The starting design is a 115-residue nanobody (VHH) set against a BC1872 family protein from Paenibacillus, possibly a single domain of it. All structures and binding outcomes here come from computation, and none has been checked by experiment.

Target sequence: MTREEILKLEGRLLDAAVAKHVMGWTDFTPIDPDYDFTVRANGRNSNYATSPDGKRTWFPVYHREISSAWEVLNKLIQLGMEINVGFYEKWDCAIDYRGTQYDEQAETAPEAICKASLLAVLGI

Starting nanobody: QVQLVESGGGLVQAGGSLRLSCAASGFIVGNEGMYWYRQAPGKEREWVAAIFTPDDGTEYADSVKGRFTISRDNAKNTVYLQMNSLKPEDTAVYYCYVFLIFDYWGQGTQVTVSA

Predicted structure:
């Protein structure tokens, strides 16, 4: 898994990666990139996983919902990371952790937060 | 490199049994939720069974409950689907699935149940 591969993640795939690697979700269903929360006629849902507290439900839309992206920031703070989110032509999330800086830009703040958080947690 | 390879499919009479295998490489199956899906001709891919972490809890689609059993052998890094009391309606390509950083699907194995 490379930095380049992470930077190509978008939408619900980006959300799933954040849920798994940053927020501690497990047991992921297949990811449906076309919907936030997919309900199938037979009760089979996509974009579903087990939350850190053991509940099966849809993982958050971290890449688009600012309140969900805020939860990611709080998790990073709990992990001991120092964070700066700013805007200059694009949104930037810069994370300092254990002497290394992880930094990514995106068109929106939630996207920048999601991508930078993955790089920092995975150490790449 | 992550890879899933299904095997064990074939032609069987109604009422018969088959055991499908999903051999995994590039990750440890015991650390992940693993799924079996199937796709019949002209239909959408549908969920069949799941095995969850860490306690190997299982869930099944209503149409297969009591007939199919999902399991895994962590020493062989392999997930199984034991299929008993097979019906013509079980005819499909069967796929195993895992999520890591991306979706990973196997190539599928054909199961055909004759009346």
């Amino acid at each position: 898994m490379t930095r380049e591969e992470i930077l190509k993640l978008e939408g619900r795939l980006l959300d799933a990666a954040v849920a798994k690697h940053v927020m501690g979700w497990t047991d992921f269903t297949p990811i449906d990139p076309d919907y936030d929360f997919t309900v199938r006629a037979n009760g089979r849902n996509s974009n579903y996983a087990t939350s850190p507290d053991g509940k099966r439900t849809w993982f958050p839309v971290y890449h688009r919902e600012i309140s969900s992206a805020w939860e990611v920031l709080n998790k990073l703070i709990q992990l001991g990371m120092e964070i700066n989110v700013g805007f200059y032509e694009k949104w930037d999330c810069a994370i300092d952790y254990r002497g290394t800086q992880y930094d990514e830009q995106a068109e929106t703040a939630p996207e920048a937060i999601c991508k930078a958080s993955l790089l920092a947690v995975l150490g790449i | 490199q992550v890879q899933l390879v299904e095997s064990g499919g074939g032609l069987v009479q109604a009422g018969g049994s088959l055991r499908l295998s999903c051999a995994a490489s590039g990750f440890i199956v015991g650390n992940e939720g693993m799924y079996w899906y199937r796709q019949a001709p002209g239909k959408e891919r549908e969920w069949v069974a799941a095995i969850f972490t860490p306690d190997d809890g299982t869930e099944y689609a209503d149409s297969v409950k009591g007939r199919f059993t999902i399991s895994r052998d962590n020493a062989k890094n392999t997930v199984y689907l034991q299929m008993n009391s097979l019906k013509p309606e079980d005819t499909a390509v069967y796929y195993c699935y895992v999520f890591l950083i991306f979706d990973y699907w196997g190539q599928g194995t054909q199961v055909t149940v004759s009346a």

Numbering runs sequentially along each chain, not by an antibody scheme. The nanobody lies along the target loop from D27 to I31. Binder G33 and Y35 in CDR1, T53 in CDR2, and Y97 and D103 in CDR3 hydrogen-bond to this loop, while F52 rests on target D27 and R56, and framework Y37 and W105 cover target P30. Binder E32 pairs with K20 on a target helix. The CDR3 stretch from F99 to F102 meets that helix and the target's N-terminal region. Each step makes a replacement in the template, meaning the best design so far, and is judged against it.

The first step is D103F, and predicted affinity for this variant falls steeply. In the template, the CDR3 aspartate lies against target I31 and hydrogen-bonds to its backbone. With phenylalanine there, the nanobody has no reliable placement, so no new contacts can be read. A large ring with no hydrogen-bonding group is probably a poor match for a spot beside the target's main chain.

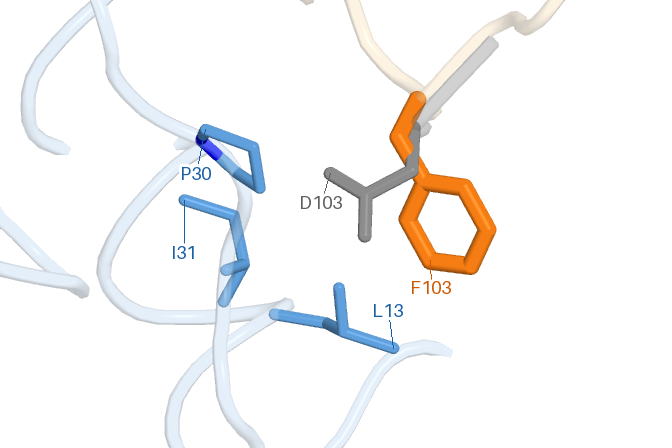
D103F beside target L13, P30 and I31, with the old side chain in gray, the new one in orange and target residues in blue. Only one of the repeated predictions is pictured each time, with dashes for its possible hydrogen bonds; the discussion ignores those that don't recur across predictions.

In silico, G33K should greatly lower affinity for the target. The CDR1 glycine uses its backbone to hydrogen-bond to target D27. Lysine might seem a natural partner for that aspartate, but the modelled complex becomes too uncertain to interpret. Glycine allows close approach and unusual backbone angles, and a long side chain may prevent either.

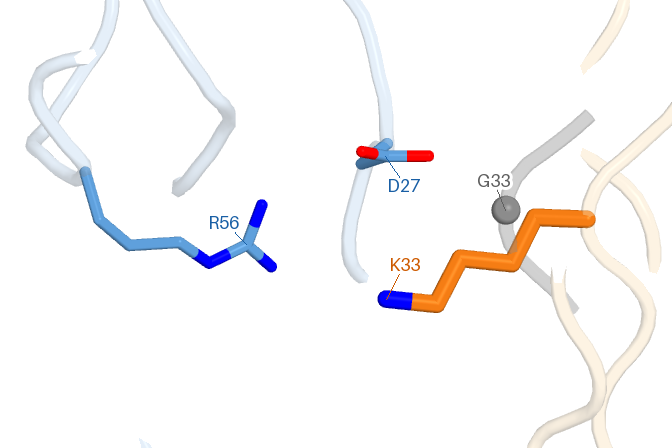
G33K with target D27 and R56.

Next is I101N, which my guess is leaves binding about unchanged. The CDR3 isoleucine packs against target M1, L9 and A17, whereas asparagine keeps only M1. Giving up nonpolar contact at no evident cost suggests that isoleucine gains little from this patch. The template keeps I101.

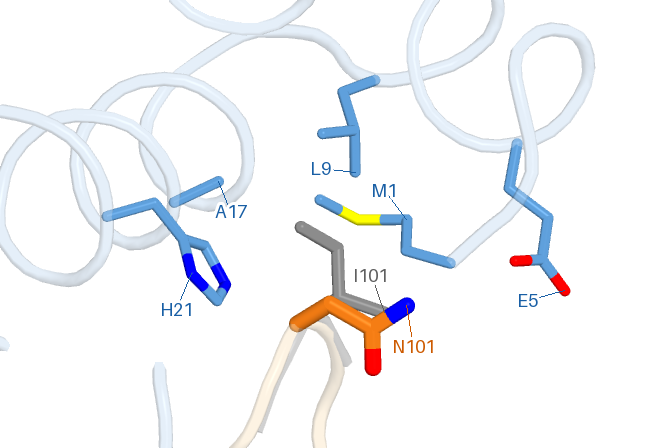
I101N among target M1, E5, L9, A17 and H21.

The complex bearing E32W is likely much looser than with the template. The CDR1 glutamate forms a salt bridge with target K20, and the tryptophan variant yields no trustworthy binding mode. Lost charge and added bulk could each be responsible, and this step cannot separate them.

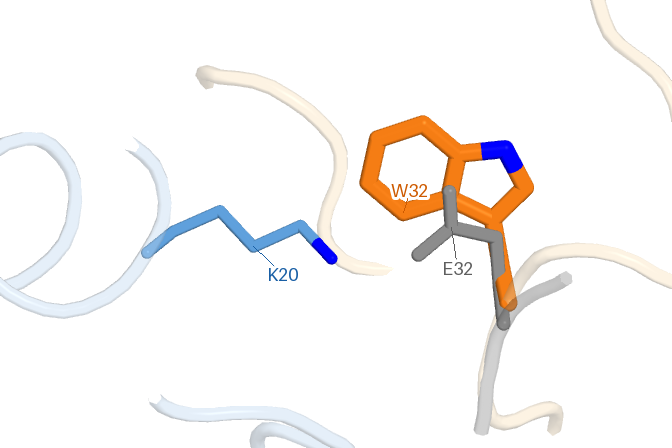
E32W next to target K20.

Predicted affinity for the F102L variant stays about the same. The phenylalanine in CDR3 lies on target E5 and L9, while the smaller leucine only grazes L9 and L13. The ring's packing therefore seems to contribute little. With nothing gained, F102 stays.

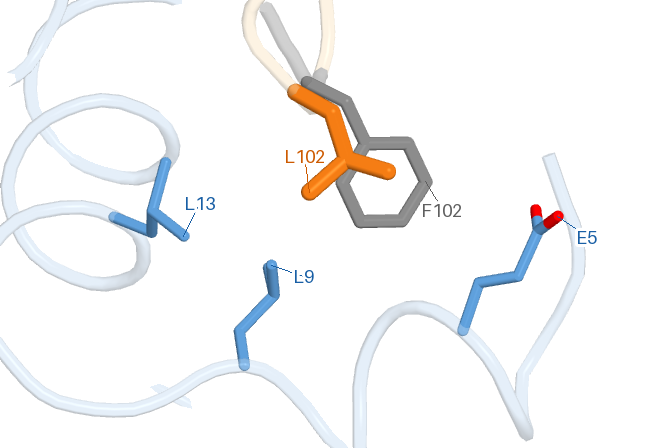
F102L near target E5, L9 and L13.

Y97L should, in silico, lower affinity sharply. This CDR3 tyrosine hydrogen-bonds to the backbone of target T29 and packs against T29 and P30. With leucine, the prediction no longer settles on a complex. Aromatic rings sit well against proline, and leucine lacks both the ring and the hydroxyl, so either loss may matter.

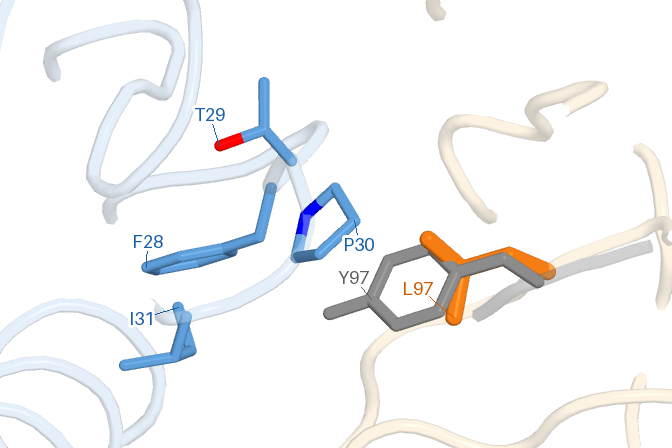
Y97L along target F28, T29, P30 and I31.

My guess is that E32I weakens binding severely. The template's salt bridge to target K20 cannot form with isoleucine, and again there is no dependable structure to inspect. Isoleucine is much smaller than tryptophan, which makes the missing carboxylate a likelier shared cause than bulk.

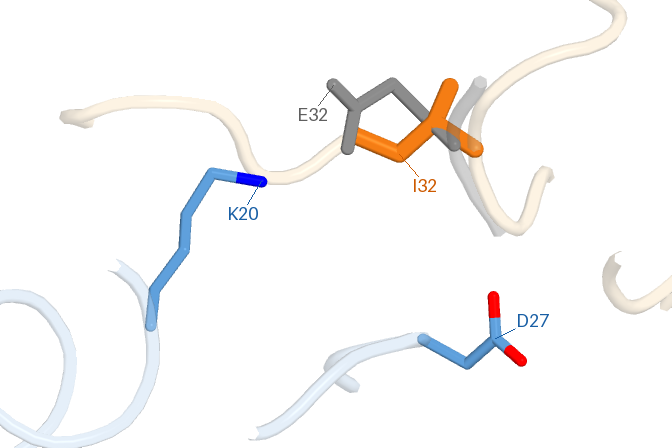
E32I with target K20 and D27.

With T53K, the complex is likely no different in strength from the template's. The CDR2 threonine hydrogen-bonds to target D27 through both backbone and side chain. Lysine keeps the backbone bond and lies against target T26. Nearby, binder Y35 and F52 lose touch with target R56, Y35 gains a hydrogen bond to the backbone of target F28, and binder E59 forms a salt bridge with target R44. Binder D56 also comes close to the like charge of target D27. These gains and losses may roughly cancel, and T53 is retained.

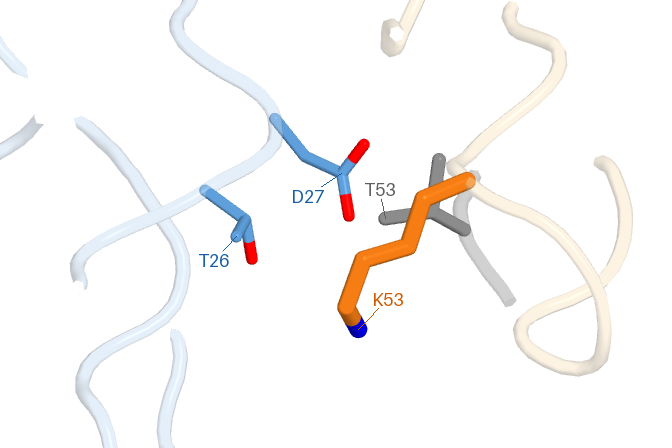
T53K beside target T26 and D27.

For the G33N variant, predicted affinity drops a long way. Glycine's backbone bond to target D27 gives way to a model in which the nanobody's position is uncertain. Asparagine is neutral and shorter than lysine, so the difficulty may lie in having a side chain here at all.

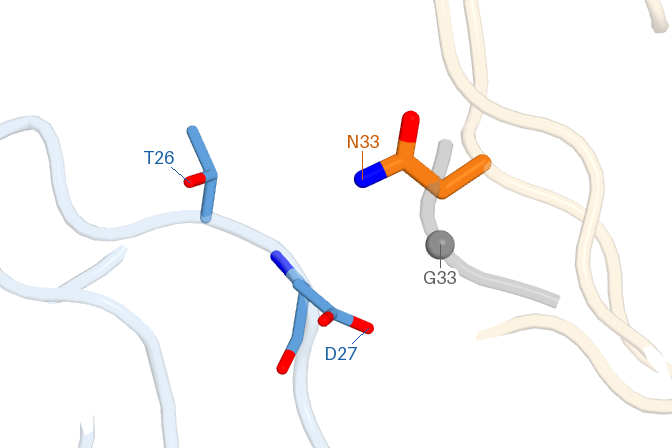
G33N beside target T26 and D27.

In silico, Y35F should raise affinity for the target. The CDR1 tyrosine packs against target D27, F28 and T29, and hydrogen-bonds to R56 and the backbone of D27. Phenylalanine keeps the packing and gives up those bonds. The contacts alone do not explain the gain, though the hydroxyl's bonds may not have repaid the cost of taking it out of water. Y35F enters the template.

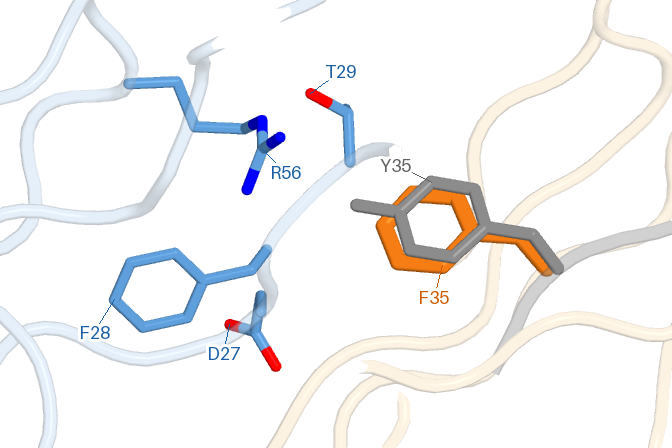
Y35F against target D27, F28, T29 and R56.

My guess for E32F is that it weakens binding greatly. Phenylalanine cannot take over the glutamate's salt bridge with target K20, and no credible complex emerges. Aromatic rings can interact with lysine, but like tryptophan this one appears to be no substitute for a negative charge.

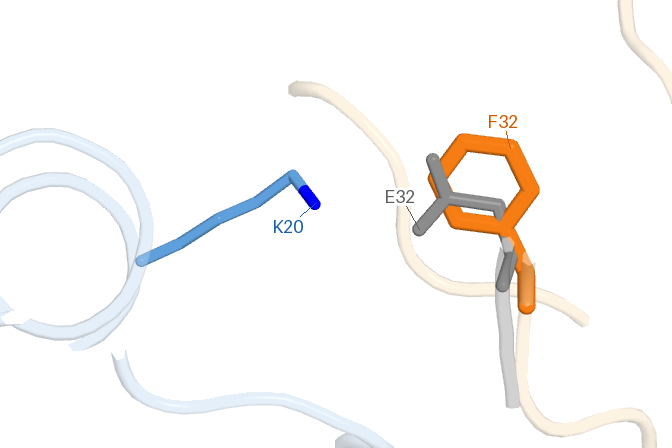
E32F next to target K20.

The complex formed with the D103N binder is likely tighter than with the template. Asparagine keeps the aspartate's packing on target I31 and a hydrogen bond to its backbone, and adds contact with P30. Binder I101 also shifts from target L9 toward E5. A neutral amide is plausibly easier to bury beside proline and isoleucine than a carboxylate, and unlike phenylalanine it preserves the size and hydrogen bonding. The template now carries Y35F/D103N.

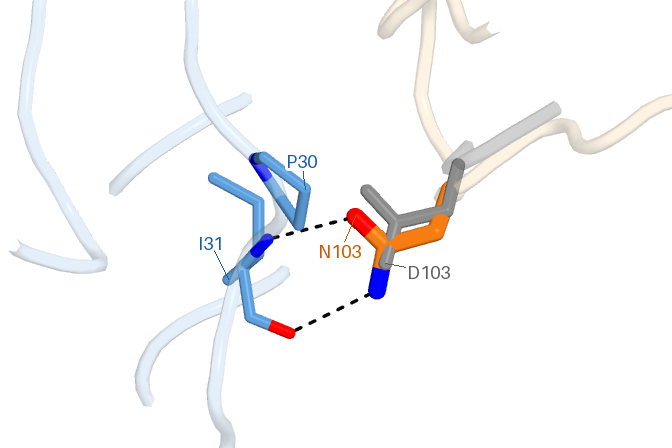
D103N against target P30 and I31.

Predicted affinity for the I101S variant goes down. In this template the isoleucine touches target M1 and E5. Serine keeps M1 and adds a hydrogen bond to target H21, which evidently does not compensate. Since asparagine was tolerated in the earlier template, polarity alone is an unlikely cause, and serine may simply fill too little space.

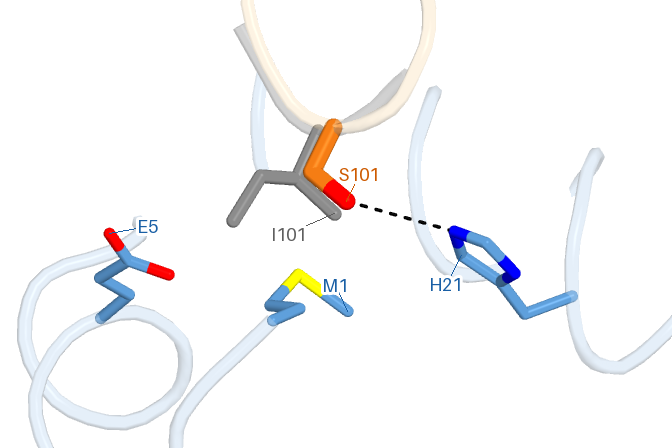
I101S among target M1, E5 and H21.

E32D should lower affinity in silico, though less drastically than the other replacements at this position. Aspartate still forms the salt bridge with target K20, so the contacts do not account for the drop. One reading is that the charge preserves the binding mode, while glutamate's extra methylene lets it reach the lysine with less strain.

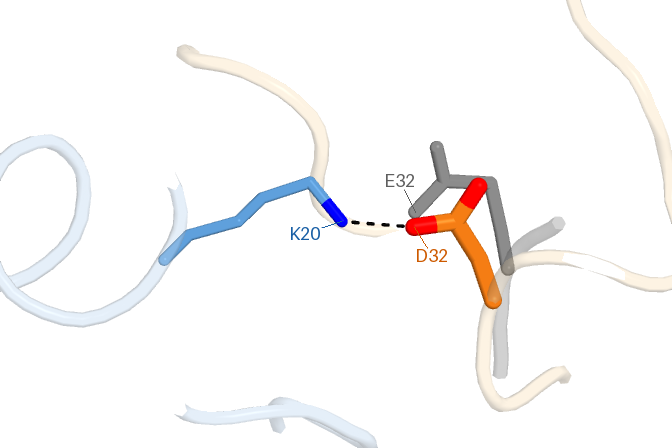
E32D next to target K20.

My guess is that I101W strengthens binding. Where isoleucine touches target M1 and E5, tryptophan lies against M1, I6, L9, A17, H21, L118 and L122. Binder F102 moves from target E5 to M1. The broad indole appears to fill a mostly hydrophobic pocket between the N-terminal region and the neighbouring helices, one that isoleucine, asparagine and serine are too small to exploit. I101W joins the template.

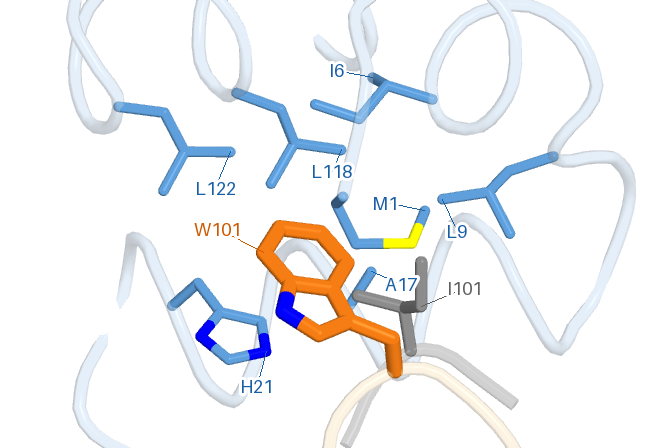
I101W among target M1, I6, L9, A17, H21, L118 and L122.

The complex bearing G33D is likely far looser than with the template. Glycine's backbone bond to target D27 is replaced by a bond from the aspartate to D27's backbone. Binder F35 loses target F28 and T29, F52 loses R56, and binder E59 comes near the like charge of D27. New contacts from binder F99 to target A17 and from F102 to L13 do not make up for this. As inferred for lysine and asparagine, a side chain here seems to disturb the close fit against the loop.

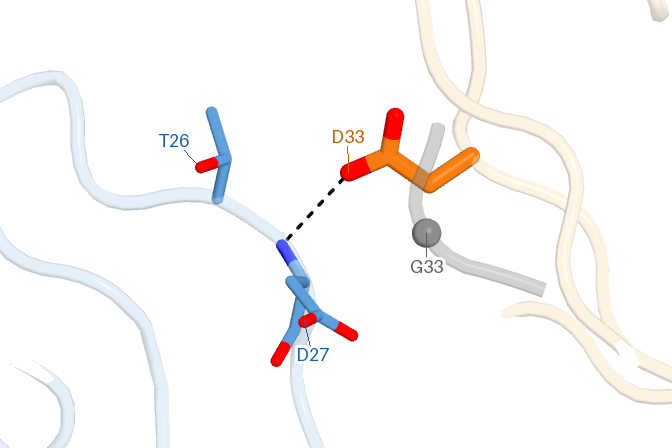
G33D beside target T26 and D27.

The best design overall is Y35F/D103N/I101W. It has a confidently modelled interface and is predicted to bind far better than the starting nanobody.

Final nanobody: QVQLVESGGGLVQAGGSLRLSCAASGFIVGNEGMFWYRQAPGKEREWVAAIFTPDDGTEYADSVKGRFTISRDNAKNTVYLQMNSLKPEDTAVYYCYVFLWFNYWGQGTQVTVSA

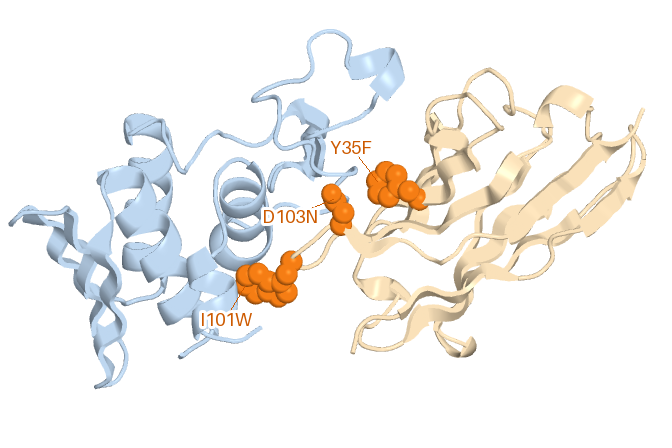
The whole final complex, with the target in pale blue, the nanobody in pale orange and the side chains of Y35F, I101W and D103N as orange spheres.

Against this target, the predictions favor a binder that fits closely along the D27 to I31 loop and fills the hydrophobic pocket nearby. On the binder, that means glycine at 33 for the approach to target D27, phenylalanine at 35 on the loop, tyrosine at 97 against T29 and P30, and a small neutral amide at 103 by the I31 backbone. Position 32 does best with glutamate reaching target K20, and position 101 with tryptophan in the pocket lined by I6, L9, A17, L118 and L122. Binder positions 53 and 102 each tolerate the one alternative tried, while Y37, F52, F99, L100 and W105 make contact but remain untested. The predictions argue against adding a side chain at 33, removing the charge or shortening the side chain at 32, and placing leucine at 97, serine at 101 or a bulky ring at 103.